Interface mutations in a minibinder against a GreA/GreB family elongation factor

A lysine stands at the edge of a hydrophobic patch on the target, a GreA/GreB family elongation factor from Flavobacteriia. A 79-residue minibinder meets this site mainly through its three strands. All structures and binding outcomes described here come from a structure prediction model, not from measurement.

Target sequence: MKYPRIILDKKEYELIKALIHPISESTSLMNSCISRLREELKTAELFTNGADFPQDVIRLNSIVDVNTPFGIMKIQLVLPENSNSEQKRISILTPMGSALIGYAEKDKIMWEFPNGTHEVEILKVSHSQF

Starting binder sequence: NSDRRFVYVEIKVPASEAEAVLERVERRVRRFFREQGVSPSEYFIQPSILRRGDEATVYVFIFHGDEEILRRLRRFLRQ

Predicted starting complex, target first:
Amino acid sequence: MKYPRIILDKKEYELIKALIHPISESTSLMNSCISRLREELKTAELFTNGADFPQDVIRLNSIVDVNTPFGIMKIQLVLPENSNSEQKRISILTPMGSALIGYAEKDKIMWEFPNGTHEVEILKVSHSQF
Amino acid sequence: NSDRRFVYVEIKVPASEAEAVLERVERRVRRFFREQGVSPSEYFIQPSILRRGDEATVYVFIFHGDEEILRRLRRFLRQ
């Protein structure tokens, strides 16, 4: 990891915490992903000034290029209410989305696929408005 | 070279229906790939269910290396 902990904007941290608080028993994979995110939130480095936020860190509405065993994927990471599969707007409450939030460019993350755990690499983080 | 290496399905349902909906989506996806002549070893289905109270969301990610086949799958699943 480029940074020792995930990095979040403080307002986004509060939103994410509120979203995951009421989640009940789900599928095994989803439970593991949410449990991991809950643990990462406990030690997250929080930024209160948007101007100081690292530009290479994935945050809400970031557009991310990810290198996976299936090829390079481009997604936009969003809140659940803004999810859209045709536009590749992926909810942070998915296995993929929950694994990416707060990580930086060049980070390598272990991802659980149906055929085993594989490494994925964050290639590029963009913050352009649509 | 393409950023379209997956299809993503998201369905909001009552929590009691979540498993049945997930199974139905999986059956449709497996049938589609079979009809395209794609071996089960060439695609992966990652299903999950997120429960919040009496509501649930079924998430299904489908990974495959052929972009054109995935485009056809996306169209098929809209039906």

Each round mutates the best design so far. Round 1 combines Q46E and L50I, which the model says likely diminish binding greatly. On the binder's second strand, Q46 rests against target L29 and P114 and hydrogen bonds to the E112 backbone, while L50 meets target I23, M30 and L93. The mutant cannot be placed reliably. Glutamate may forfeit the hydrogen bond, or isoleucine may fit poorly, but the two effects cannot be separated.

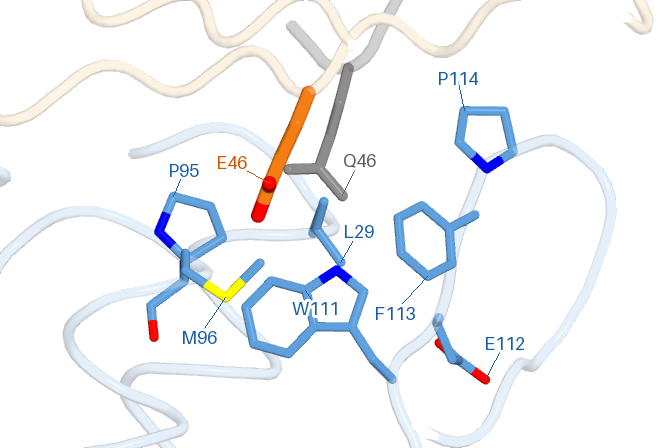
Q46E, with the old side chain in gray, the new in orange and target residues including L29, E112 and P114 in blue. In every panel, a dashed line is a polar contact in that particular model; the description keeps to bonds found in a majority of the models.

In round 2, the F6Q mutant looks like a large step backward in predicted binding. Binder F6, on the first strand, nestles among target M73, I75, K88 and I90, and with glutamine no dependable complex emerges. A polar amide is probably a poor substitute for a ring on this largely nonpolar surface.

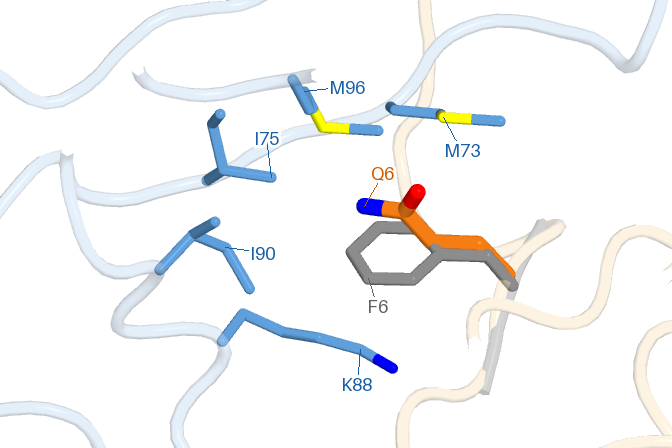
F6Q laid onto the earlier design's pose, among target M73, I75, K88 and I90.

Round 3 sets the R51D and F61R variant against the best design so far, and it is predicted to bind far more weakly. Binder R51 lies against target E25, with backbone hydrogen bonds to S24 and S26, and third-strand F61 covers target I90, T94 and M96. The variant's placement is uncertain. An acid beside E25 or a charge on the hydrophobic patch could each be responsible.

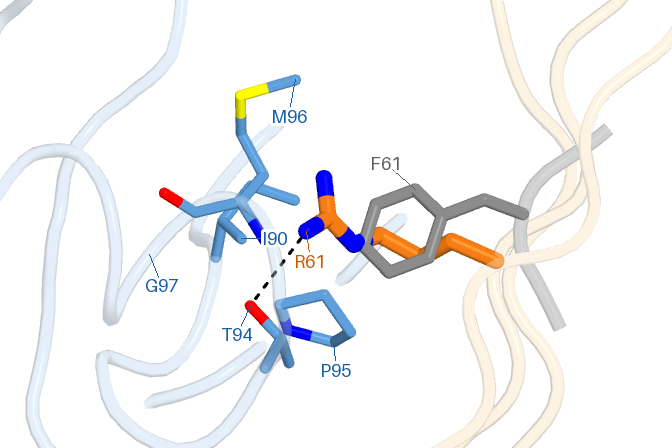
F61R beside target I90, T94 and M96.

Following F44V and F63L in round 4, the modelled complex is about equally stable. Binder position 44 keeps target F70 and trades P114 and N115 for F113. Position 63 keeps target F70, M73 and F113 but loses M96. Smaller hydrophobic residues seem adequate here, though neither is retained.

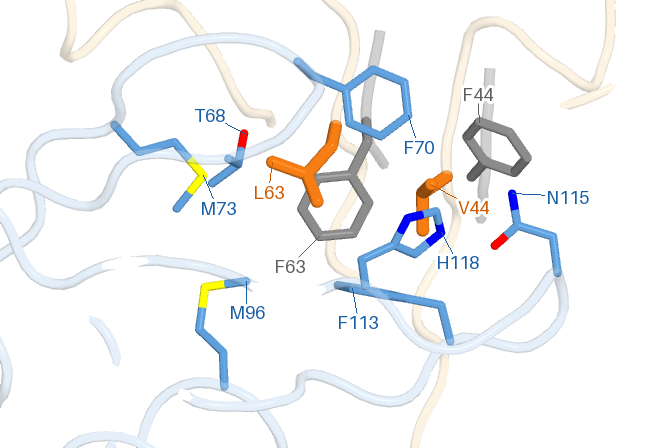
F44V and F63L near target F70, M73 and F113.

Introduced in round 5, S2V is predicted to be a neutral change. Near the binder's N terminus, valine leans on target I72, which serine only grazes. The added contact brings no evident benefit, and the starting design stays.

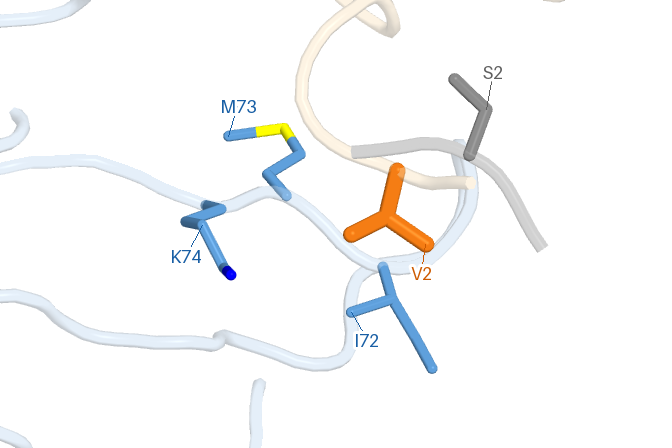
S2V beside target I72, M73 and K74.

According to the model, R4N in round 6 likely enhances binding. Arginine in this binder loop holds a positive charge close to target K88, whereas neutral asparagine settles against the lysine. Relief of repulsion is the probable explanation, and R4N is carried forward.

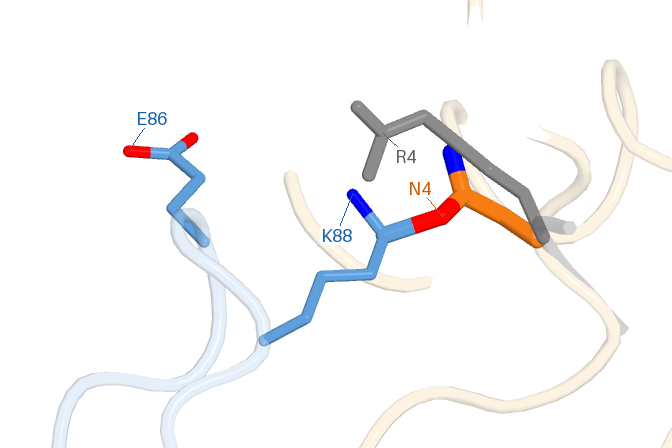
R4N near target E86 and K88.

The R51L and Y59A mutant of round 7 looks like a step backward in the prediction. Binder L51 still contacts target E25 and S26 but loses the backbone hydrogen bonds to S24. On the third strand, Y59 lies against target M30 and T94, while alanine scarcely reaches T94. Either loss could contribute.

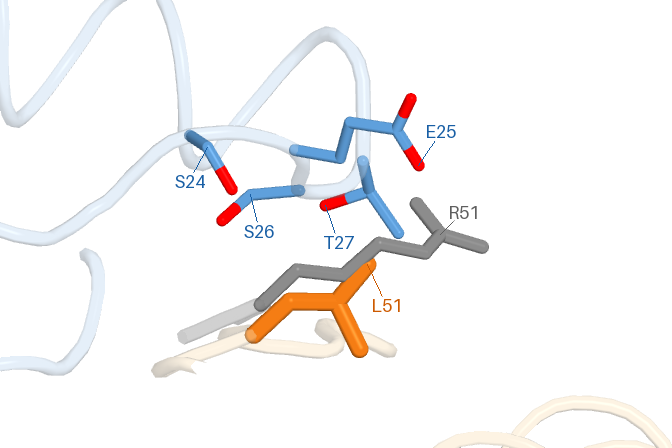
R51L alongside target S24, E25, S26 and T27.

Round 8 pairs R51L with F61Y, and this variant is expected to bind far more weakly than the best design so far. The model finds no reliable arrangement for it. Since R51L also appears in the milder loss of round 7, suspicion falls on the tyrosine, whose hydroxyl may be hard to accommodate against target I90, T94 and M96. F61Y is not tested alone, however.

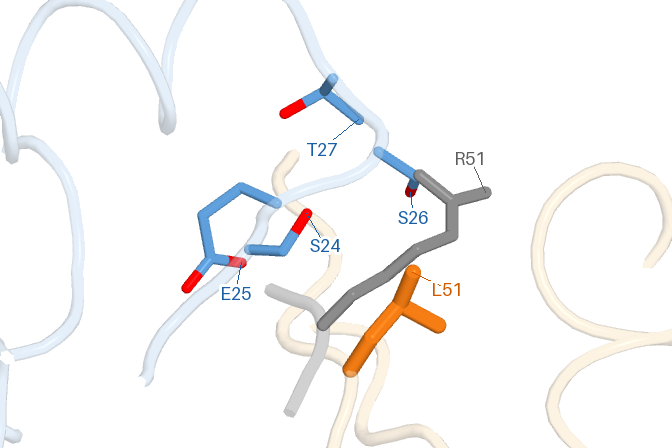
R51L with the target loop from S24 to T27.

Following Y8F and R74H in round 9, the computed complex is more stable. Binder position 8 gives up hydrogen bonds to target S83, N84 and R89, but its ring stays against N84 and S85. In the binder's second helix, H74 touches target S85, where arginine touched E86 and sat near K88. Binder F6 also gains target M96, while binder R78 loses its salt bridge to target E86. Less positive charge near K88 may again help, though neither mutation is isolated. Both are kept.

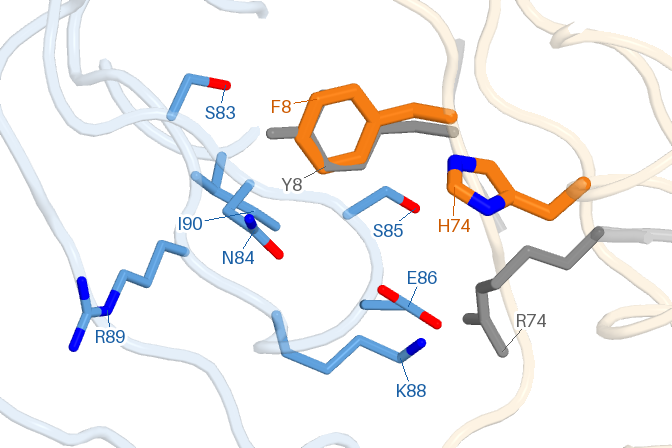
Y8F and R74H near target S83, N84, S85, E86 and K88.

Introduced in round 10, I49L and Y59L are neutral for predicted binding. Binder position 49 hydrogen bonds to target T27 through its backbone, which leucine preserves, and L59 meets target T94 as tyrosine does. Binder L50 loses target M30 at little apparent cost. Neither mutation is adopted.

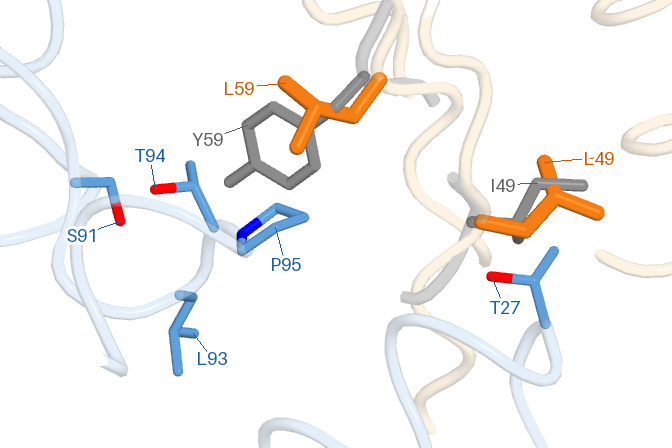
I49L and Y59L near target T27, L93 and T94.

From what the model says, Y43R and Y59T in round 11 likely enhance binding. Binder loop position 43 has no consistent target contact before or after, and T59 only brushes target T94, so the local contacts do not explain the gain. Elsewhere, binder Q46 reaches target P95, and target E86 gains contact with binder H74 and recovers its salt bridge with R78. Both mutations are carried forward.

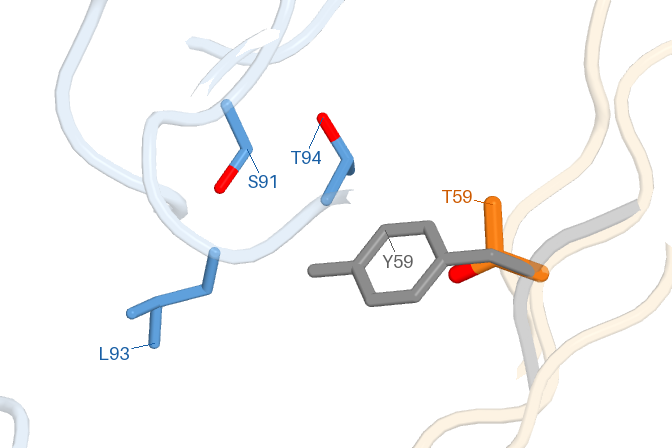
Y59T near target S91, L93 and T94.

In round 12, the F44A and F61H mutant looks like a large step backward in the model. Binder A44 keeps target F70 but loses P114 and N115, while H61 retains target I90, T94 and M96. Given that valine is tolerated at position 44 in round 4, alanine may simply be too small, although the more polar histidine may share the blame.

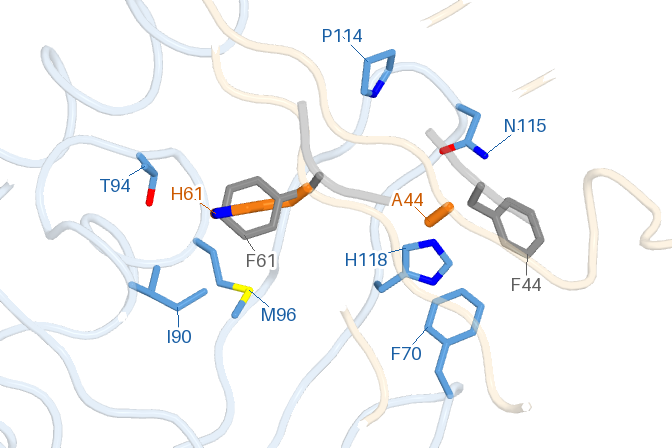
F44A and F61H with target F70, I90, T94, M96 and P114.

Round 13 compares the V7S and F61H variant with the best design so far, and the variant is predicted to bind more weakly. Binder position 7 hardly meets the target in either form. H61 keeps target T94 but loses I90 and M96, and binder N4 and F6 disengage from target K88. Binder R5 gains contact with target F70 and G71 and a backbone hydrogen bond with I72, apparently too little to compensate.

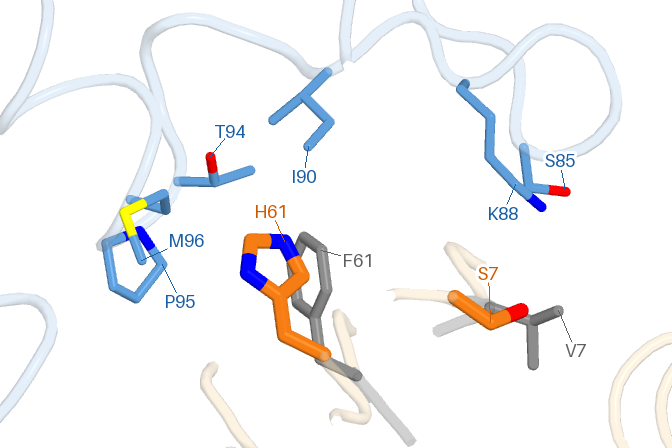
V7S and F61H near target K88, I90, T94 and M96.

Following R5A, V7S and F61H in round 14, the modelled complex is more stable. Where binder R5 only grazes target F70, alanine sits against G71 and pairs its backbone with that of I72. S7 and H61 behave as in round 13, with the same K88 contacts lost, but binder F8 now reaches target K88 and R89, and binder F44 reaches target F113. R5A alone distinguishes the two rounds, so it earns the credit in this background. Arginine forms the I72 bond in round 13 too, which suggests that alanine allows this arrangement at lower cost. All three mutations are kept.

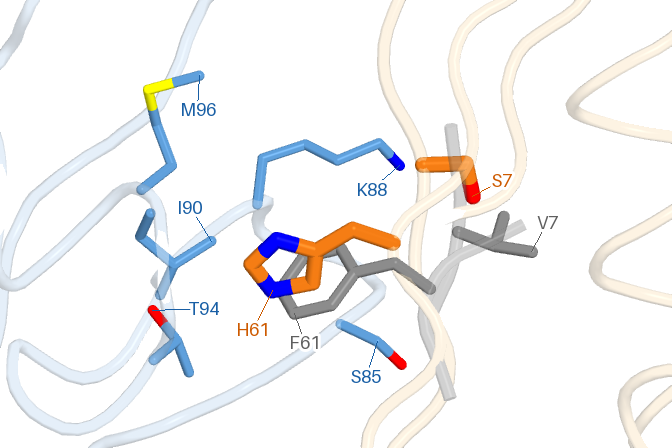
V7S and F61H among target S85, K88, I90, T94 and M96.

Introduced in round 15, A5L is a major setback for predicted binding. Leucine touches target F70 but gives up G71 and the backbone bond with I72. Binder N4 loses target K74, and target K88 switches from binder F8 back to F6. The bulkier side chain probably keeps the loop from lying along the target strand.

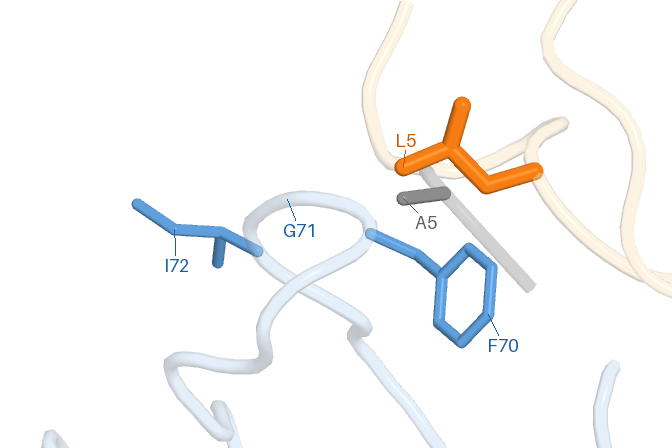
A5L beside target F70, G71 and I72.

The model indicates that A5Y and F6Q, in round 16, likely diminish binding greatly. Binder Y5 spreads over target G71, I72 and M73 without the backbone bond, Q6 keeps target M73 and I90 but loses I75, and binder N4 again leaves target K74. Both bulk at position 5 and polarity at position 6 are plausible causes, in line with rounds 15 and 2.

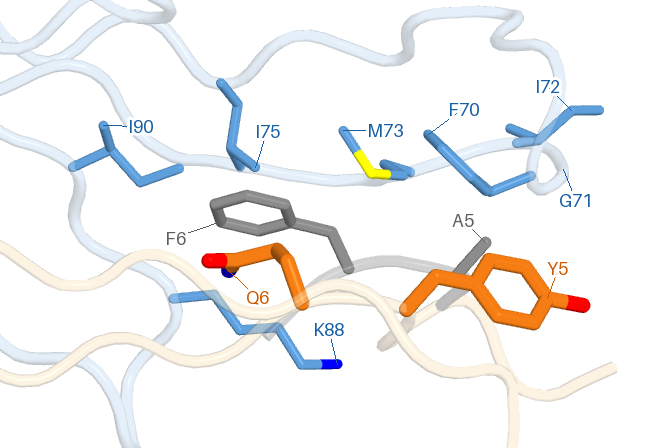
A5Y and F6Q with target G71, I72, M73, I75 and I90.

The best design overall is that of round 14, which carries R4N, R5A, V7S, Y8F, Y43R, Y59T, F61H and R74H. It is predicted to bind far better than the start, with a confidently modelled interface.

Final binder sequence: NSDNAFSFVEIKVPASEAEAVLERVERRVRRFFREQGVSPSERFIQPSILRRGDEATVTVHIFHGDEEILRRLHRFLRQ

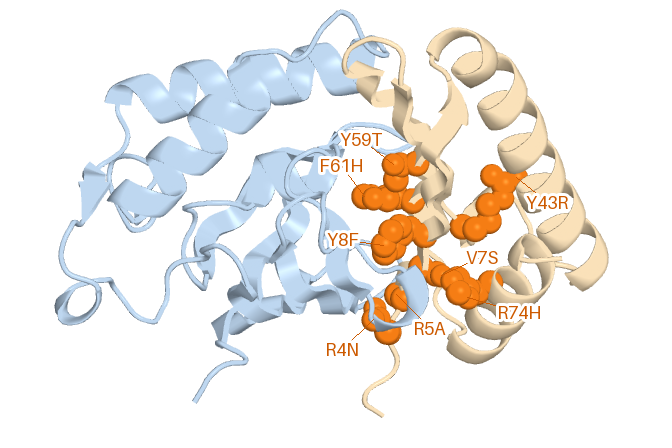
The final complex, with the target in pale blue, the binder in pale orange and side chains that differ from the start as orange spheres.

The predictions favor a binder with a hydrophobic strand face: F6 on target M73, I75 and I90, F8 beside target K88 and I90, and nonpolar residues at 44 and 63 around target F70, where valine and leucine together also serve. At one edge, the backbones of binder positions 49 and 51 bond to the target loop from S24 to T27, while L50 covers target I23, M30 and L93. At the other, a small residue at binder position 5 suits backbone pairing with target I72. Neutral residues at binder positions 4 and 74 appear to suit the surroundings of target K88, and binder R78 complements target E86.

The predictions disfavor bulk at binder position 5, glutamine at 6 and positive charge near target K88. Paired mutations also argue, less firmly, against alanine at 44, replacing R51, and arginine or tyrosine at 61, where histidine appears in an improved design only alongside R5A.